# Side-chain changes in an antibody Fv designed against an IclR-type HTH protein

The target was an HTH iclR-type domain-containing protein from Actinophytocola, or possibly one domain of it: MTAEPLVAQAGSSCRSVRNAFRLLELLSANPNGMRLARLVDRTGLPKSSVHRILGTLQDMDVVWRDEDDGVYRLTGSWHEVVSPRRRSEFSAPVLSHDGRQVAGLTLRLRGHVSPGAPSERLTRLVTDLAHAVSRRIRP

The starting binder was an antibody Fv: VH: QVQLVQSGAEVKKPGASVKVSCKAFGYDFTRSSIHWVRQAPGQGLEWVGWISLSFGFTNYAQKFQGRVTMTRDTSISTAYMELSRLRSDDTAVYYCARSRSRPKGIKIWGQGTMVTVSS VL: DIQMTQSPSSVSASVGDRVTIACRASESVGYFVNWYQQRPGKAPQLLIYAASKLQSGVPSRFSGSGSGTDFTLTINSLQPEDFATYYCQQPYNFTPTFGGGTKLEIK

The predicted pose of the binder on its target:
Amino acid sequence: MTAEPLVAQAGSSCRSVRNAFRLLELLSANPNGMRLARLVDRTGLPKSSVHRILGTLQDMDVVWRDEDDGVYRLTGSWHEVVSPRRRSEFSAPVLSHDGRQVAGLTLRLRGHVSPGAPSERLTRLVTDLAHAVSRRIRP
Amino acid sequence: QVQLVQSGAEVKKPGASVKVSCKAFGYDFTRSSIHWVRQAPGQGLEWVGWISLSFGFTNYAQKFQGRVTMTRDTSISTAYMELSRLRSDDTAVYYCARSRSRPKGIKIWGQGTMVTVSS
Amino acid sequence: DIQMTQSPSSVSASVGDRVTIACRASESVGYFVNWYQQRPGKAPQLLIYAASKLQSGVPSRFSGSGSGTDFTLTINSLQPEDFATYYCQQPYNFTPTFGGGTKLEIK
């Protein structure tokens, strides 16, 4: 099962965010995980980009790499967060410098996410990503 | 050789606050997470919360929500846990512990900080 | 929160015995279970992660198994240094909970 891709609603979108969700989608579909070379091959992205994005996802505790086999995997309940089930959606607006919404980031979750800390982490993640995209589209 | 060194024992009265520090040596501070785990005398391990050192994201066990704050100062490789409105049942050893990711478990533990709450 | 129930709460055994400690999660945690050993007066030490993967430096007499909700830690041929308290932990979700512990005592 694959997670539904994040869809930009209007204007430009951040490629790094799209590529991160492409990698999460692959890892969700392959619970035994994938090595860097395989992820590069399956996405067609530059190796340096894949490596950099995976590094960020590791720092956020979304992805982990087992030194024993070199394989990247989703961390715990992130399998449910990324999986394509239509239970919970988390969205944040992408804003222009004058405060108008010019796009939206939506994360669609496969399973139910409890209110409280797990939901707050996902809301913060999507909001932080939308803020990063908003800064990139400002003149 | 990564080490975590915690601040010394504290004795507090009910209603006070305590702030425990956890200094990391051997670097890689920002590429990891710090867990705080406590253990009351003769009791089991209880997870208190977690802080991502790269981004400062925190997550707390529900029973501590509203009473605990976890922070970090990356310039001095130190994490902090502050617990407010102390009660006698907060008497415990408080451990900081380093994890690079949750599935790989907690490999490096501080020595523990005894916090005693008594009138 | 996911409850982690350990059994037994204590066990007496002799050097050379085989001991099995159980841990049950209140809901599926996949393979996300860690096992820790704690000696009196010491911080816990990681033994096993991901249900069955042995942490570096841990003797091969320790093994873990299970998935979903039911997990076991097995110690083959107990040694004197193995008398300690053992904890399971699920790192599956954002509130990683510990089991109540199993104290292993010398008979």

The site combined acidic target residues (D59, D61, D66, E80) with packing surfaces at M60, W64 and T75. Initially, heavy-chain CDR-H2 lay against D59 and M60, CDR-H3 covered D61, W64 and T75, and the light chain reached D66, D68 and the stretch from T75 to E80.

All structures and binding changes described here were computational predictions, not experimental observations. Numbering is sequential along each chain. Binder residues are introduced as heavy-chain or light-chain, and their contact partners belong to the target. Each step was compared with the parent sequence, the best design up to that point.

## 1. Heavy-chain F55→S

The modelled interface deteriorated with heavy-chain F55→S in CDR-H2, and the change was dropped. The phenylalanine had rested against target D59 and M60. Serine probably offered too little surface to replace it, although the variant could not be placed reliably enough to check.

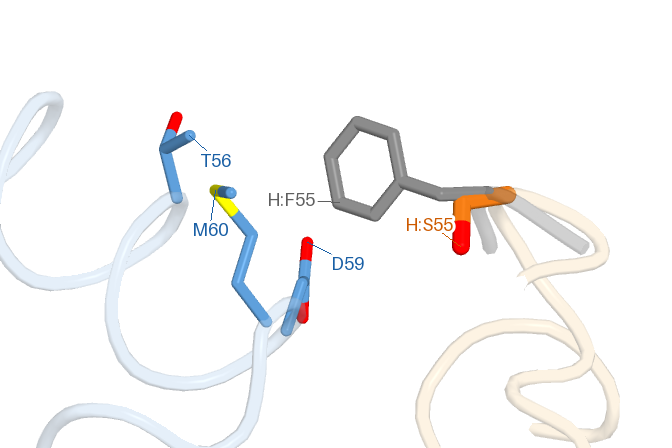
Heavy-chain F55→S (old side chain gray, new orange) is shown beside target T56, D59 and M60 (blue), with the variant laid onto the parent's pose. Each close-up shows one of several predicted models, with close polar atoms joined by dashes; a bond that most other predictions lack is treated as absent in the text.

## 2. Light-chain Y31→E

Light-chain Y31→E in CDR-L1 also made the modelled interface deteriorate and was discarded. The tyrosine had only grazed target P31, W64 and R73, and the variant's position was uncertain. Added negative charge may have suited this acidic site poorly, but the contacts did not establish a cause.

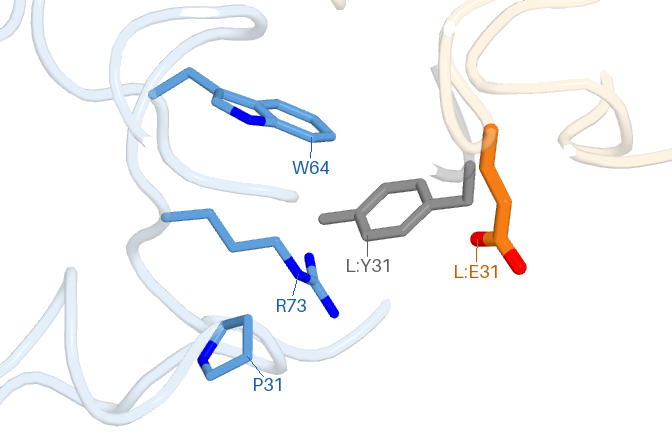
Light-chain Y31→E is shown with target P31, W64 and R73.

## 3. Heavy-chain S52→Y, F55→I and R100→F

Together, heavy-chain S52→Y, F55→I and R100→F left the modelled interface about the same, so the parent sequence stayed. In CDR-H2, S52 had scarcely reached target D59, whereas Y52 hydrogen-bonded to the backbone of D59 and M60 and lay against D59, M60 and D61. I55 lost the phenylalanine's packing and merely brushed D128. Position 100, in CDR-H3, had no lasting contact before or after. A gain at 52 may have offset a loss at 55.

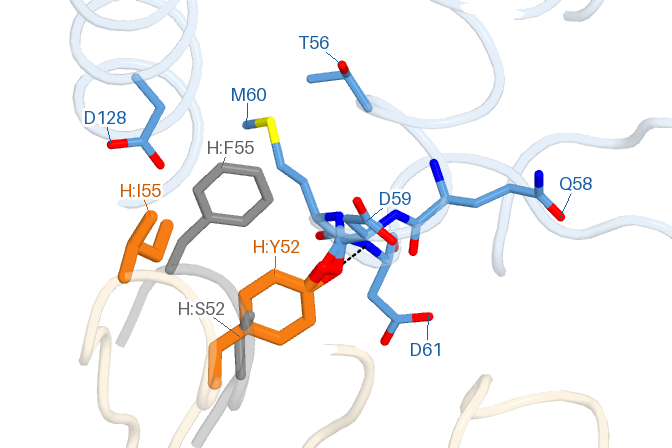
Heavy-chain S52→Y and F55→I are shown with target T56, Q58, D59, M60, D61 and D128.

## 4. Heavy-chain S52→R

Heavy-chain S52→R made little difference to the modelled interface and was not kept. In place of the serine's faint contact with target D59, the arginine sat near the similarly charged R124. Nearby, heavy-chain F57 gained packing against D128, while heavy-chain F55 exchanged D59 for A132. Charge repulsion may have cancelled any benefit of this rearrangement.

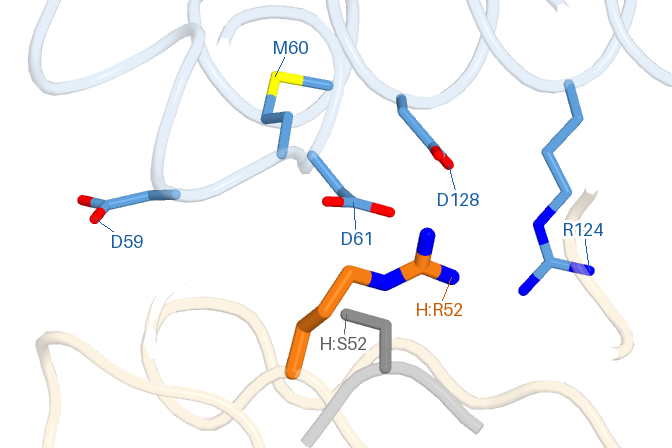
Heavy-chain S52→R is shown with target D59, M60, D61, R124 and D128.

## 5. Heavy-chain S52→N

With heavy-chain S52→N the modelled interface improved, and the variant became the parent sequence. The asparagine formed a hydrogen bond to the backbone of target D59, which serine had not made. Heavy-chain F55 and F57 again gained packing against A132 and D128, respectively, and light-chain K53 no longer sat close to the positive R73. The neutral amide plausibly secured the loop without the repulsion that arginine had brought.

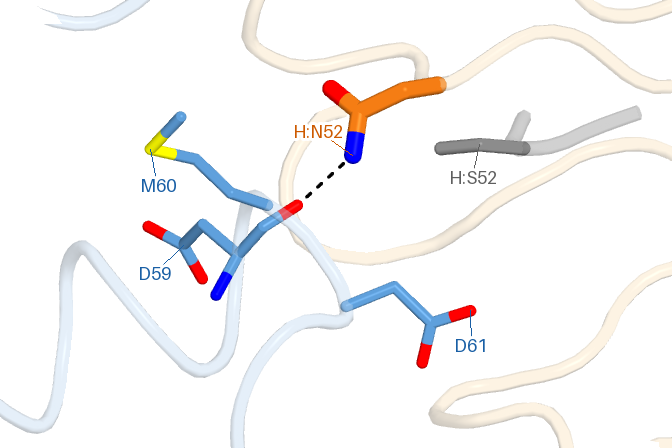
Heavy-chain S52→N is shown with target D59, M60 and D61.

## 6. Heavy-chain S54→R

Heavy-chain S54→R in CDR-H2 improved the modelled interface and was carried forward. The serine had made only glancing contact with target D59 and R135. The arginine lay against D59 and formed a salt bridge with it, while light-chain Y49, a framework residue, gained a hydrogen bond to D66. Unlike at position 52, arginine here found an opposite charge, which probably accounted for the gain.

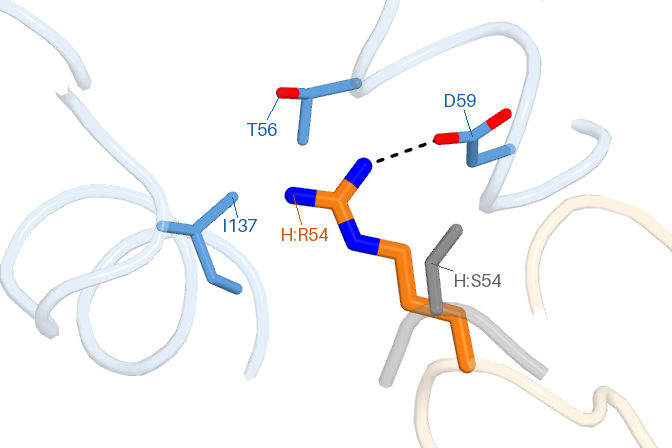
Heavy-chain S54→R is shown with target T56, D59 and I137.

## 7. Heavy-chain R54→V and P103→Q, light-chain N93→H

When heavy-chain R54→V and P103→Q were combined with light-chain N93→H, the modelled interface deteriorated, and none was kept. V54 still lay against target D59 but could not form the salt bridge. In CDR-H3, Q103 preserved the proline's packing against W64 and T75, although neighbouring heavy-chain R102 lost its backbone hydrogen bond and packing with D61. Light-chain position 93 only skimmed S77 in either form. The missing salt bridge or a disturbed CDR-H3 could have been responsible, but the step did not separate them.

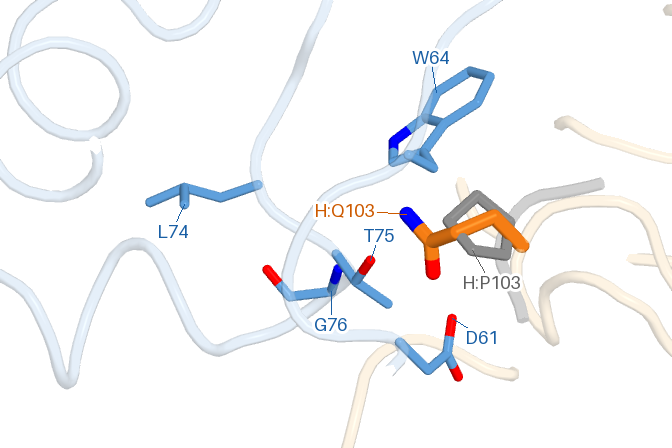
Heavy-chain P103→Q is shown with target D61, W64, L74, T75 and G76.

## 8. Heavy-chain F57→W, S101→N and K104→V

The combination of heavy-chain F57→W, S101→N and K104→V improved the modelled interface, and all three entered the parent sequence. W57 in CDR-H2 covered target M60 and D128, as phenylalanine had. In CDR-H3, S101 had hardly reached D61 and W64, whereas N101 hydrogen-bonded to D61 and to the backbone of Q58 and V63, and rested against W64. V104 kept the lysine's contact with W64 but gave up its salt bridge to E67.

Elsewhere, heavy-chain R100 gained packing against Q58 and a salt bridge to D59, and heavy-chain R31 bonded to the G55 backbone. Asparagine can both donate and accept hydrogen bonds, making its new network an attractive explanation, but none of the three changes was tested alone.

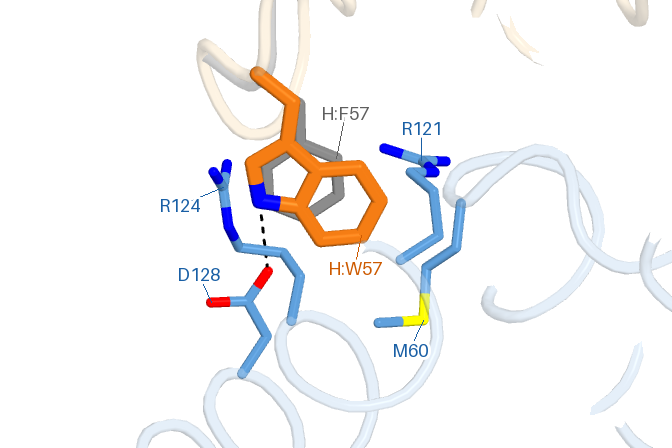
Heavy-chain F57→W is shown with target M60, R121, R124 and D128.

## 9. Heavy-chain W57→E and N101→H, light-chain F94→M

After heavy-chain W57→E and N101→H with light-chain F94→M, the modelled interface deteriorated sharply, and the parent sequence stood. E57 made no stable contact where tryptophan had covered target M60 and the acidic D128. H101 bonded to Q58 and lay against Q58 and W64, but lacked the asparagine's bonds to D61 and V63. In CDR-L3, F94 had rested against R121, whereas M94 only brushed D61. All three positions lost interactions, so the damage may have been cumulative.

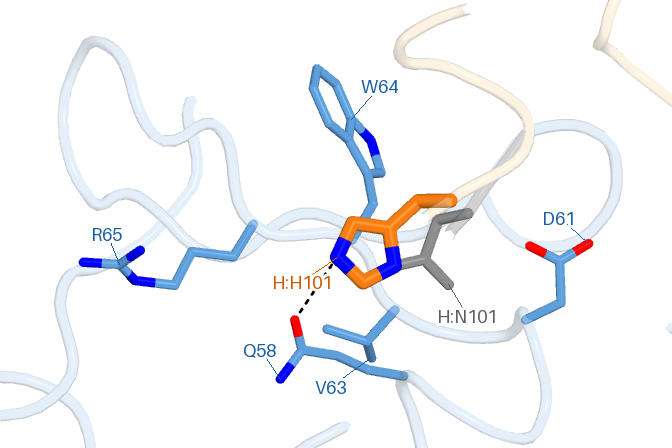
Heavy-chain N101→H is shown with target Q58, D61, V63, W64 and R65.

## 10. Heavy-chain R31→Y

Heavy-chain R31→Y in CDR-H1 left the modelled interface essentially unchanged and was not adopted. The arginine's hydrogen bond to the target G55 backbone and salt bridge with D59 gave way to a marginal contact with D59. They may have been dispensable because heavy-chain R54 and R100 already paired with that aspartate.

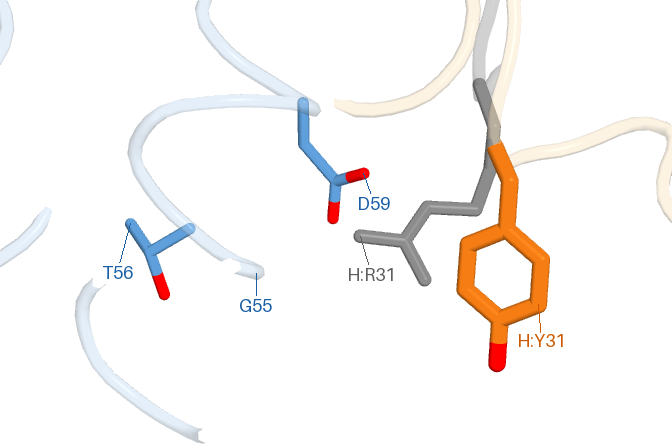
Heavy-chain R31→Y is shown with target G55, T56 and D59.

## 11. Heavy-chain P103→L

Heavy-chain P103→L caused a large deterioration of the modelled interface and was rejected. Proline had fitted against both target W64 and T75, but leucine kept only T75. Heavy-chain R31, N101 and R102 also lost hydrogen bonds to G55, Q58 and T75, respectively, although heavy-chain K107 gained a salt bridge with E67. As with glutamine in step 7, the losses extended to neighbouring residues, suggesting that the rigid proline ring held CDR-H3 in shape.

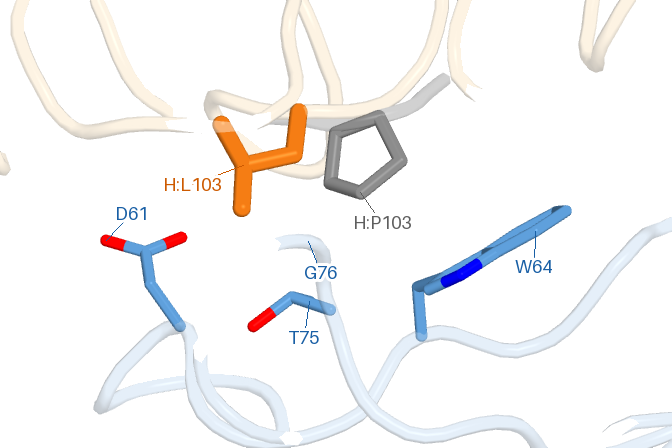
Heavy-chain P103→L is shown with target D61, W64, T75 and G76.

## 12. Heavy-chain F55→Y

With heavy-chain F55→Y the modelled interface held roughly steady, and phenylalanine was retained. Tyrosine covered the same target residues, D59 and M60, although heavy-chain R31 and N101 lost their bonds to the G55 and V63 backbones. Set beside the serine and isoleucine variants, this suggested that an aromatic ring best preserved the packing and that a hydroxyl added little.

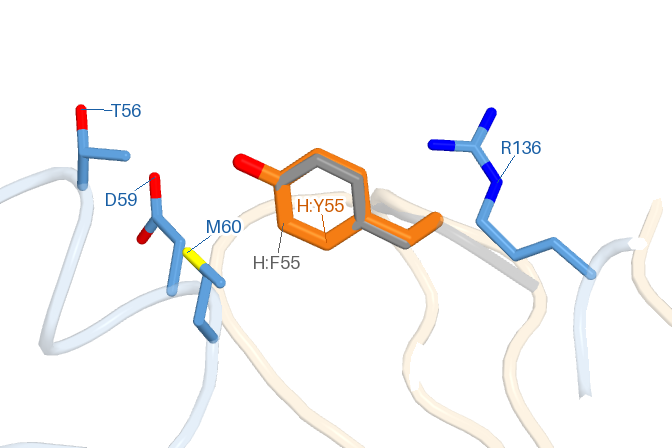
Heavy-chain F55→Y is shown with target T56, D59, M60 and R136, with the parent laid onto the variant's pose.

## 13. Light-chain K53→L

Light-chain K53→L in CDR-L2 led to deterioration of the modelled interface, so lysine stayed. It had lain against target D66 and formed salt bridges with D66 and D69, while leucine scarcely reached D66. Those attractions apparently outweighed the lysine's proximity to the positive R73, which had returned in this parent sequence.

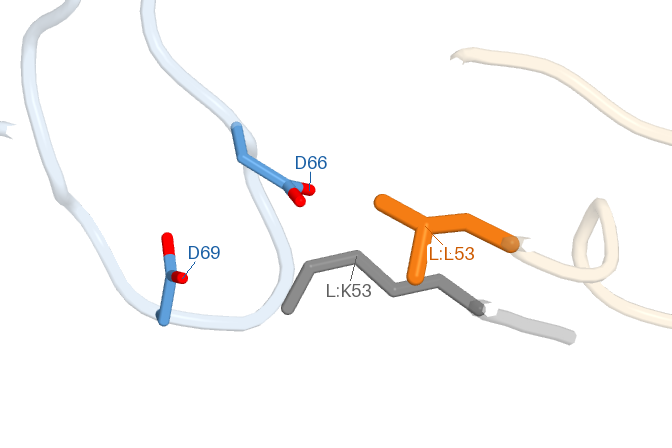
Light-chain K53→L is shown with target D66 and D69.

## 14. Heavy-chain R31→K, N52→L and I106→M

Heavy-chain R31→K, N52→L and I106→M had no clear net effect on the modelled interface and were not carried forward. K31 lost the arginine's bonds and only grazed target D59. L52 traded the hydrogen bond to the D59 backbone for packing against M60 and D61, and position 106 in CDR-H3 made no persistent contact in either form. Packing may therefore have substituted for hydrogen bonding at 52, although leucine was not tested alone.

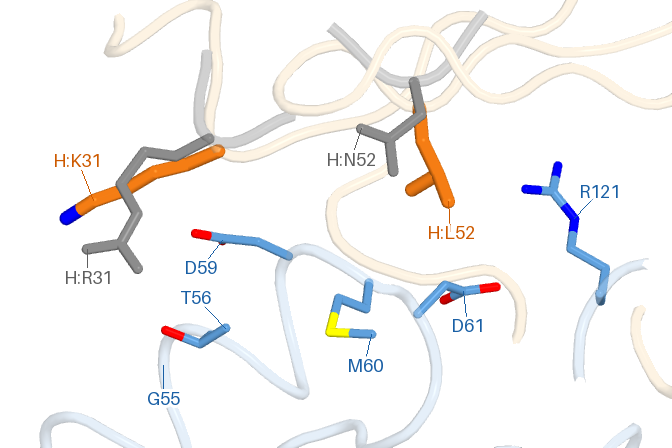
Heavy-chain N52→L and R31→K are shown with target G55, T56, D59, M60, D61 and R121.

## The resulting design

The best design carried heavy-chain S52→N, S54→R, F57→W, S101→N and K104→V, with the light chain unchanged. Its modelled interface was greatly improved over the start and was predicted with moderate confidence.

Its sequence was: VH: QVQLVQSGAEVKKPGASVKVSCKAFGYDFTRSSIHWVRQAPGQGLEWVGWINLRFGWTNYAQKFQGRVTMTRDTSISTAYMELSRLRSDDTAVYYCARSRNRPVGIKIWGQGTMVTVSS VL: DIQMTQSPSSVSASVGDRVTIACRASESVGYFVNWYQQRPGKAPQLLIYAASKLQSGVPSRFSGSGSGTDFTLTINSLQPEDFATYYCQQPYNFTPTFGGGTKLEIK

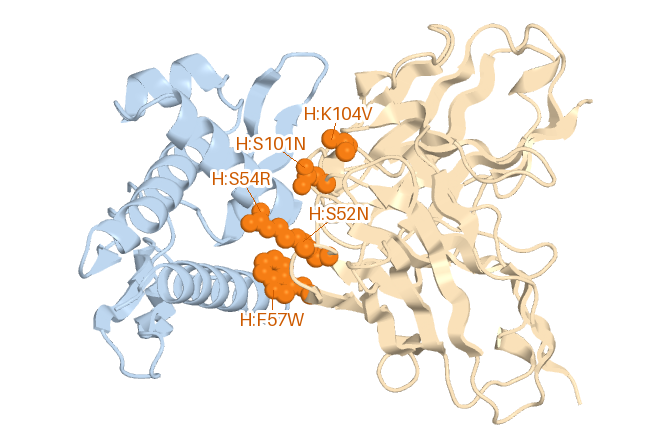
The final complex is shown with the target in pale blue, the binder in pale orange and the side chains that differ from the start as orange spheres.

## What the predictions favored

The predictions favored positive side chains that reached target aspartates, most clearly heavy-chain R54 at D59 and light-chain K53 at D66 and D69. Heavy-chain R100 and R102 also paired with D59 and D61, respectively, whereas heavy-chain R31 was replaceable.

In heavy-chain CDR-H2, they favored an aromatic ring at 55 over target D59 and M60, with another at 57 over M60 and D128. Asparagine suited position 52, with leucine a possible alternative. In CDR-H3, they strongly favored keeping P103 against target W64 and T75. The hydrogen-bonding N101 and nonpolar V104 were supported only jointly with W57. Light-chain Y31 and Y49 at target W64, F32 and Y92 around G76, and F94 at R121 completed the interface, though of these only Y31 was changed alone.

The predictions argued against replacing heavy-chain P103, shrinking heavy-chain F55 to serine or removing the charge of light-chain K53. They also cautioned against adding negative charge at this acidic site: both variants that introduced glutamate fared worse, although one carried other changes too.